The target is a DNA-binding XRE family transcriptional regulator from Thermosporothrix.

Target sequence: MTSFREHPVYNRIEAVRKEKGISREELAQALDLRYSELGFIETQKVTPGLALALRISAYLGVPVESLFSLTPYQSEWLV

Starting binder: MSKDDEIDEILEEVMDELAEEGVELGFLSQAAMSPFSKSIRSSKEITKIWKSMPENERHEVLKKIIKERMKEFLKKLREAAKAAQ

Predicted structure:
């Protein structure tokens, strides 16, 4: 069970999929998710389970550890 | 715009508004959100409003209803988490 004070999980899904030319709609359909459900994950309002995180990694063709972090991605905040 | 497309838009707006209001959302999992989203899309009340109200009026009415249901859902999740501690 997740506590209310669990550390947030940050991700680079939107950045990586845009770099690869993949729309949110295309990725959502590949994952069997609604457009909004993927949006919640990309904006870090909802955390994916491990299986979904691995499916995202597999679809985008990058290691899962390159998509998720327990610390913020500083470049997103500075630019 | 289809009903599901409008609900997608409303859900994103509600989540944004709750985050701006300082509501903690970081405990939400996709596994918890998926059933909530399905309940919204299958709601007879929401479907009736979507079909019966003009497009220029229904968005805000639906957003208010969905936001209240989301707040109730989040309250239940928080109470369940506290009971497990």
């Amino acid at each position: 069970m997740t506590s209310f004070r669990e550390h947030p999980v940050y991700n680079r899904i939107e950045a990586v999929r845009k770099e690869k030319g993949i729309s949110r709609e295309e990725l959502a359909q590949a994952l069997d998710l609604r457009y909004s459900e993927l949006g919640f994950i990309e904006t870090q309002k909802v955390t994916p389970g491990l299986a979904l995180a691995l499916r995202i990694s597999a679809y985008l063709g990058v290691p899962v550890e390159s998509l998720f972090s327990l610390t913020p991605y500083q470049s997103e905040w500075l630019v | 715009m289809s009903k599901d497309d409008e609900i997608d838009e409303i859900l994103e707006e509600v989540m944004d508004e709750l985050a701006e209001e300082g509501v903690e959302l970081g405990f939400l999992s996709q596994a918890a959100m998926s059933p909530f989203s399905k309940s919204i899309r299958s709601s007879k009340e929401i479907t009736k409003i979507w079909k019966s109200m003009p497009e220029n009026e229904r968005h805000e009415v639906l957003k208010k209803i969905i936001k209240e249901r989301m707040k109730e859902f989040l309250k239940k999740l928080r109470e369940a988490a506290k009971a497990a501690q």

All structures and binding outcomes here are computed, and only experiments could confirm them.

What does D5E/R41N do to the starting binder?

Prediction: It performs about the same in silico, so the parent sequence stays. In helix 1, Glu5 loses the salt bridge Asp5 makes with target Arg34. In helix 2, Asn41 replaces a like charge near Arg34 with a hydrogen bond to it. Loss and gain may cancel.

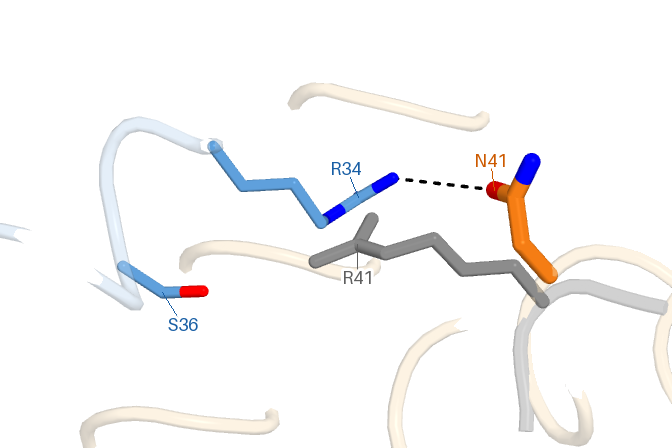
R41N is shown with the old side chain gray, the new one orange, and target Arg34 and Ser36 blue. Dashes in these pictures mark polar contacts in a single prediction; the text follows the consensus of the predictions, so the two can differ.

How does M33R, in helix 2, affect binding?

Prediction: The variant is predicted to bind more weakly and is dropped. Binder Met33 rests against target Phe40 and Val46, whereas the arginine variant cannot be placed reliably. A charge probably suits this hydrophobic patch poorly.

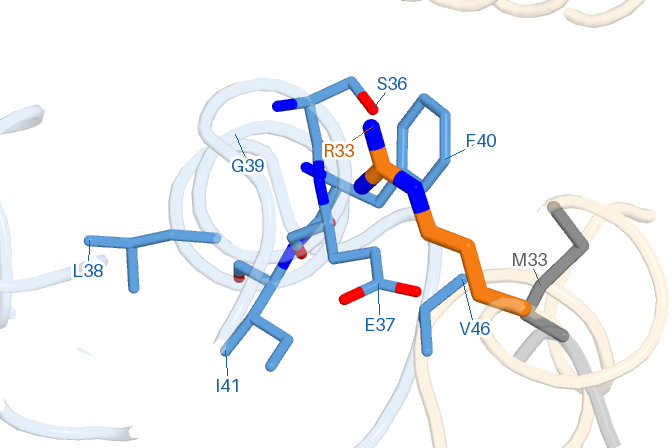
M33R is overlaid on the parent's pose near target Glu37, Phe40 and Val46.

What follows from L77I/E79R in helix 4?

Prediction: Modelled binding is essentially unchanged, and the parent sequence stays. Neither position contacts the target steadily, before or after.

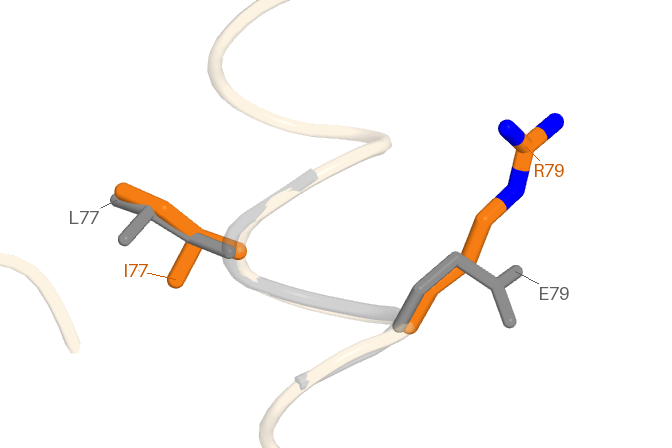
L77I/E79R is shown with no target residue close enough to draw.

How does the loop change S29L fare?

Prediction: It underperforms in silico and is discarded. Binder Ser29 only grazes target Val46 and Thr47, and leucine leaves the binding arrangement uncertain. The larger side chain may crowd the loop or alter its shape.

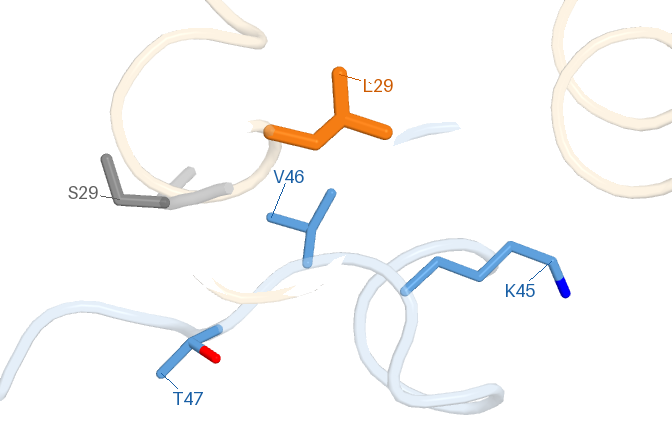
S29L is overlaid on the parent's pose beside target Lys45, Val46 and Thr47.

What happens when helix 2 carries Q30E/R41F?

Prediction: Predicted binding is stronger, and this variant becomes the parent sequence. Binder Glu30 keeps the backbone hydrogen bond to target Thr47 and contact with Leu52, while adding packing against Pro48 and a hydrogen bond to the Gly49 backbone. Binder Phe41 gives up a hydrogen bond to target Ser36 but lies against Arg34 without arginine's like charge. Either change could be responsible.

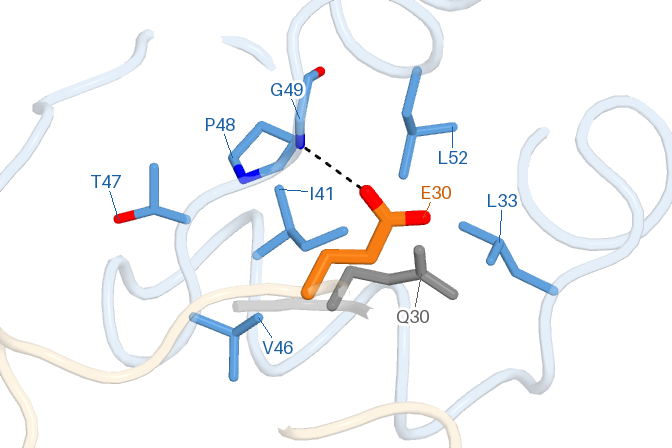
Q30E appears among target Thr47, Pro48, Gly49 and Leu52.

What is the effect of G26S in the loop?

Prediction: The variant ties with the parent sequence in silico and is not kept. Binder Gly26 has no steady contact, and serine merely brushes target Thr47.

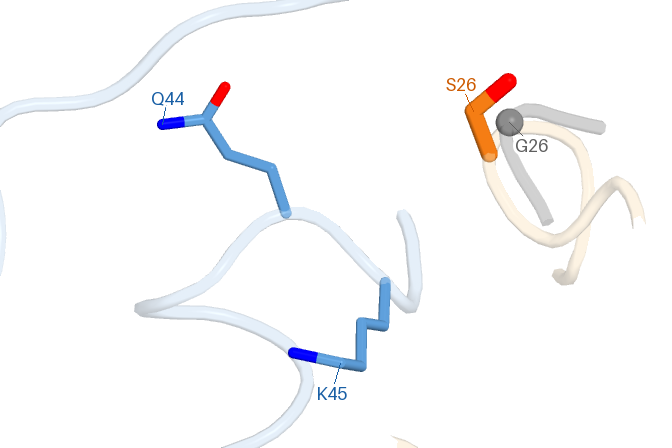
G26S is shown near target Gln44 and Lys45.

How does D4P/F41I compare with the parent sequence?

Prediction: It is expected to bind more weakly and is set aside. Binder position 4 trades a glancing contact with target Arg34 for packing against Tyr35, while binder Ile41 still meets Arg34. These contacts do not explain the decline. Proline may disturb helix 1, or isoleucine may match arginine's flat charged group less well than an aromatic ring does.

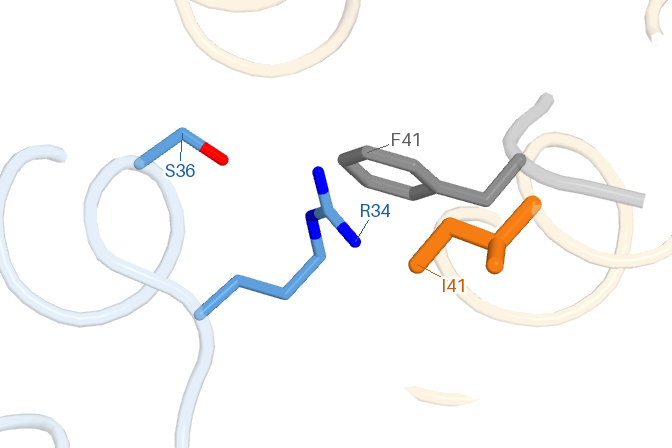
F41I is shown beside target Arg34 and Ser36.

What comes of F41R/Q85S?

Prediction: Predicted binding is weaker, so the parent sequence stays. Binder Arg41 again puts a positive charge beside target Arg34, and terminal residue 85 loses a faint contact with target Ser3. Repulsion seems the likelier cause, though the changes are not tested separately.

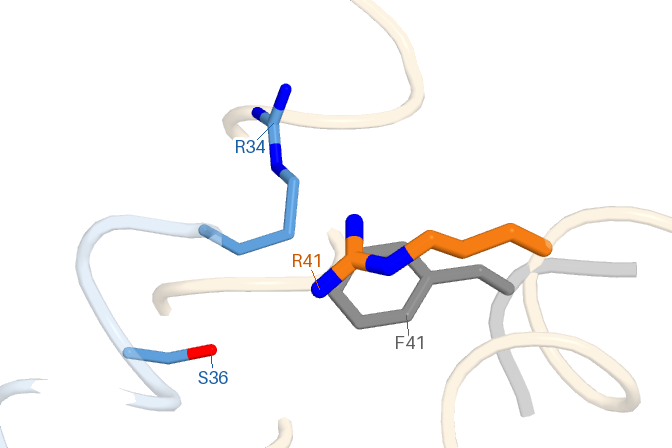
F41R appears with target Arg34 and Ser36.

How does the binder respond to M15F/L28N?

Prediction: It underperforms by a wide margin in silico, and neither change is kept. In the parent sequence, Met15 in helix 1 lies against target Phe40 and Lys45, and the binder loop's Leu28 covers target Val46. The variant has no dependable bound structure. A rigid ring may fit poorly at 15, or polar asparagine may forfeit hydrophobic contact at 28.

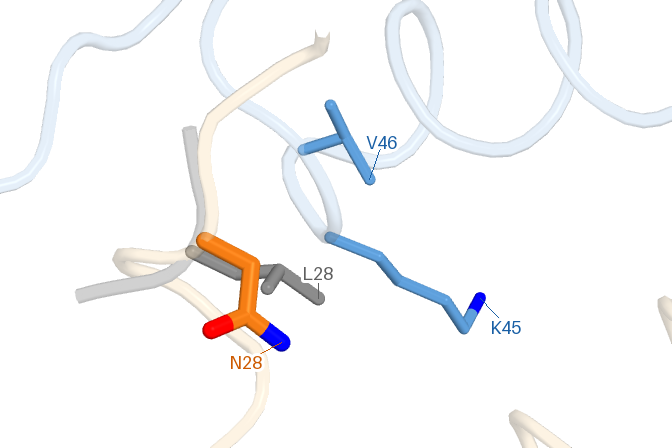
L28N is shown near target Lys45 and Val46.

What does E12L do in helix 1?

Prediction: This variant is predicted to bind more tightly and becomes the parent sequence. Binder Glu12 forms a salt bridge with target Arg24 and touches Ser36. Leucine gives up the bridge and nestles against target Tyr35, Ser36, Gly39 and Phe40. Covering this largely nonpolar surface is apparently worth more than the charge pair.

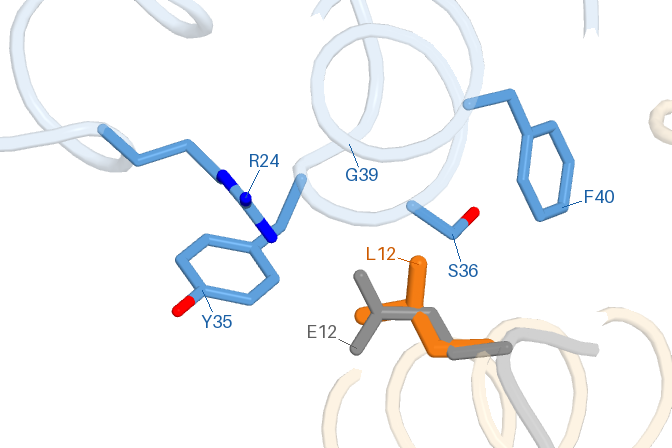
E12L appears with target Arg24, Tyr35, Ser36, Gly39 and Phe40.

Where does L12E/E30Q leave the binder?

Prediction: Modelled binding weakens, so Leu12 and Glu30 stay. Binder Glu12 regains its bridge to target Arg24 but loses the broader packing, and binder Gln30 lacks the contacts with target Pro48 and Gly49. The previous variant implicates position 12, while the share of position 30 remains unknown.

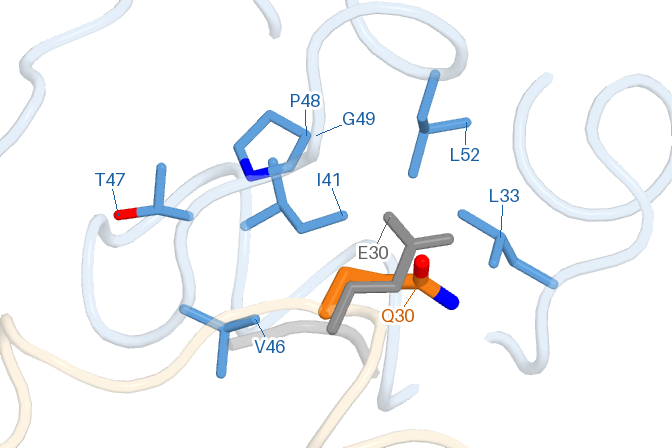
E30Q is shown among target Thr47, Pro48, Gly49 and Leu52.

What is the effect of G26S on the current parent sequence?

Prediction: Here it outperforms the parent in silico and is carried forward. Binder Gly26 skims target Gln44, Lys45 and Thr47, and serine skims Pro8 and Thr47. Elsewhere, binder Leu11 gains contact with target Phe40, and binder Ala19 with target Lys45. Serine may restrain the loop, but its own contacts do not explain why the same change is neutral earlier.

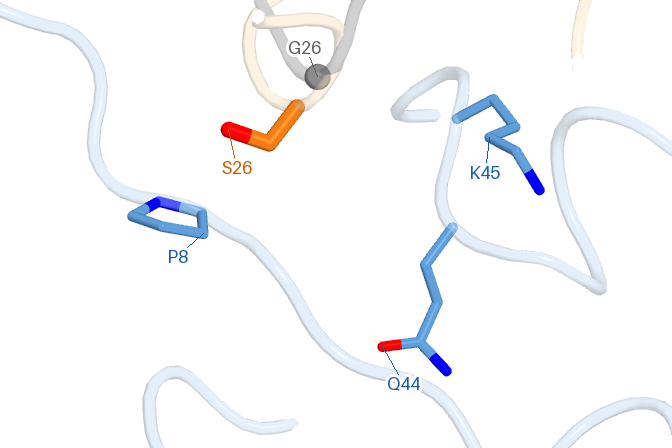
G26S appears near target Pro8, Gln44 and Lys45.

How does L11S/M15E fare in helix 1?

Prediction: Predicted binding is far weaker, and the variant is dropped. Binder Leu11 and Met15 both lean on target Phe40, also reaching Ser36 and Lys45 respectively. With serine and glutamate, no trustworthy complex emerges, plausibly because Phe40 loses its hydrophobic partners.

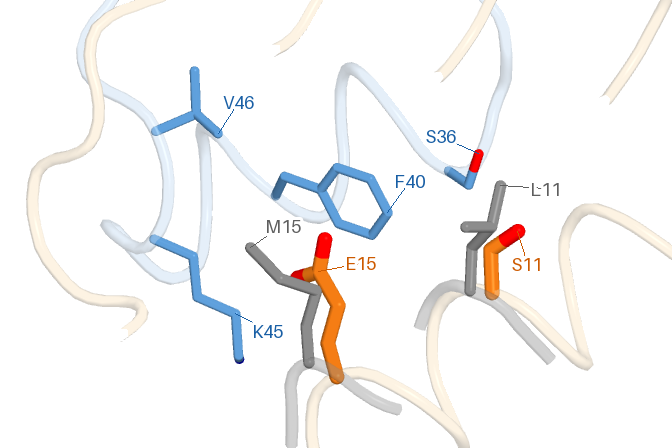
L11S/M15E is shown with target Ser36, Phe40, Lys45 and Val46.

What results from F27L/M33F?

Prediction: The variant is predicted to bind much more weakly and is discarded. In the parent sequence, the loop's Phe27 contacts target Arg5, and binder Met33 contacts target Phe40 and Val46. The variant's placement is uncertain. Both replacements are hydrophobic, so shape or aromatic character probably matters at one or both sites.

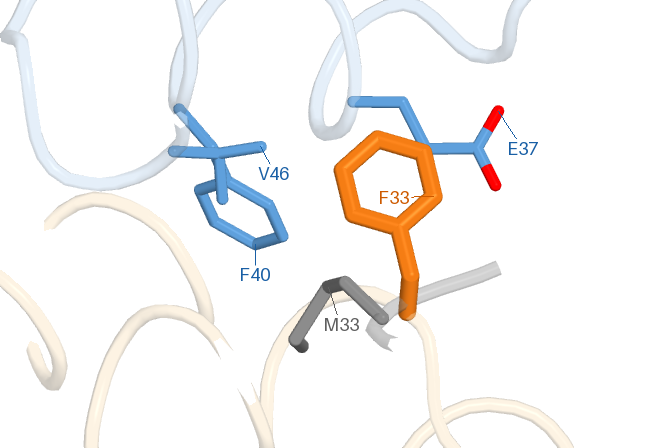
M33F appears beside target Glu37, Phe40 and Val46.

What happens with E24D/S37T?

Prediction: It outperforms the parent sequence in silico and replaces it. Binder loop residue 24 only grazes target Arg5 either way. In helix 2, Thr37 keeps serine's packing against target Glu37 and adds a hydrogen bond to it. Binder Met33 also reaches Glu37, although binder Leu28 and Glu30 lose their backbone hydrogen bonds to target Thr47. The contacts point toward S37T, but no variant isolates it.

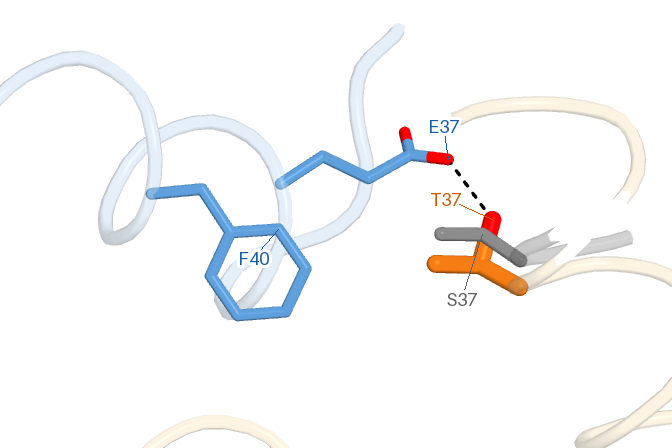
S37T is shown with target Glu37 and Phe40.

How does R78K in helix 4 compare?

Prediction: Computed binding is about level, so the parent sequence stays. Neither arginine nor lysine steadily engages the target here.

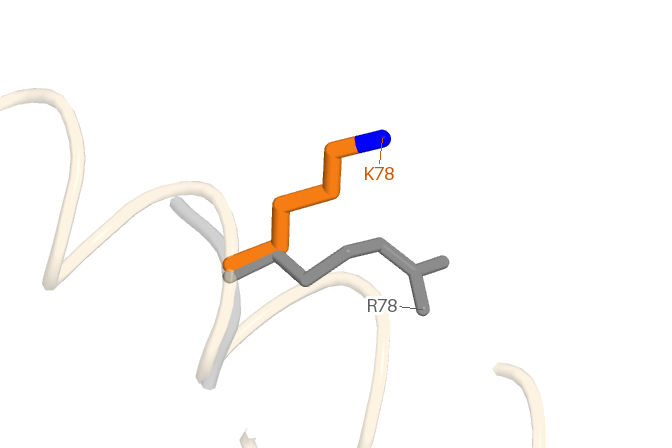
R78K is shown with no target residue within drawing range.

What does A81D do in helix 4?

Prediction: It makes little difference in silico and is not kept. Like alanine, the aspartate finds no steady partner on the target.

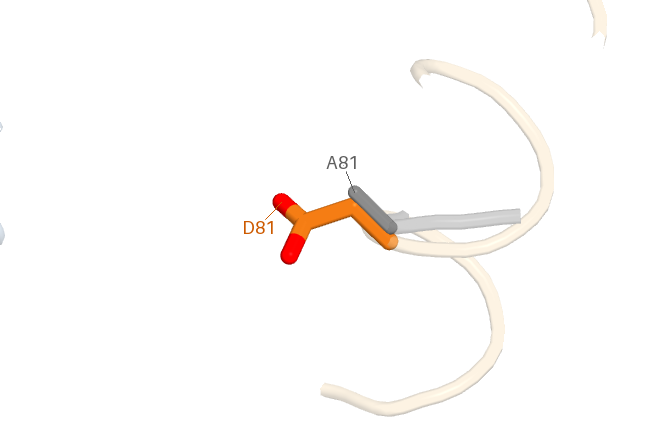
A81D is shown with no target residue near enough to include.

The best design overall carries E12L/E24D/G26S/Q30E/S37T/R41F. It far outperforms the starting binder in silico, and its interface is modelled with confidence.

Final sequence: MSKDDEIDEILLEVMDELAEEGVDLSFLSEAAMSPFTKSIFSSKEITKIWKSMPENERHEVLKKIIKERMKEFLKKLREAAKAAQ

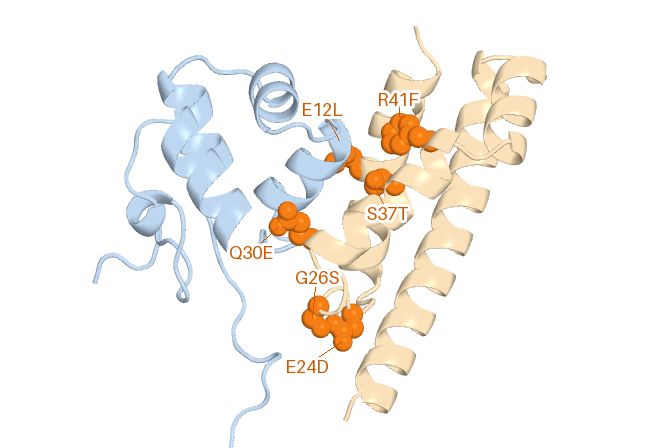
The final complex shows the target in pale blue, the binder in pale orange, and side chains that differ from the start as orange spheres.

The predictions favor a binder that covers the target's Phe40 and Val46 region with leucine and methionine: Leu11, Leu12, Met15, Leu28 and Met33. At position 12, hydrophobic packing is preferred even over a salt bridge.

Around that center, the favored design pairs binder Asp4 with target Arg34 and binder Asp16 with target Lys45. Hydrogen bonds run from binder Asp8, Glu30 and Thr37 to target Ser36, the Gly49 backbone and Glu37, respectively. An aromatic ring appears to suit binder position 41, against target Arg34, while serine at 26 helps only in the later background.

The predictions argue against arginine at binder position 33, leucine at 29 and probably a positive charge at 41. The largest losses come from paired changes that make hydrophobic contact residues polar or reshape them, at 11 and 15, 15 and 28, or 27 and 33. The helix 4 positions tried make no steady target contact and offer no predicted gain.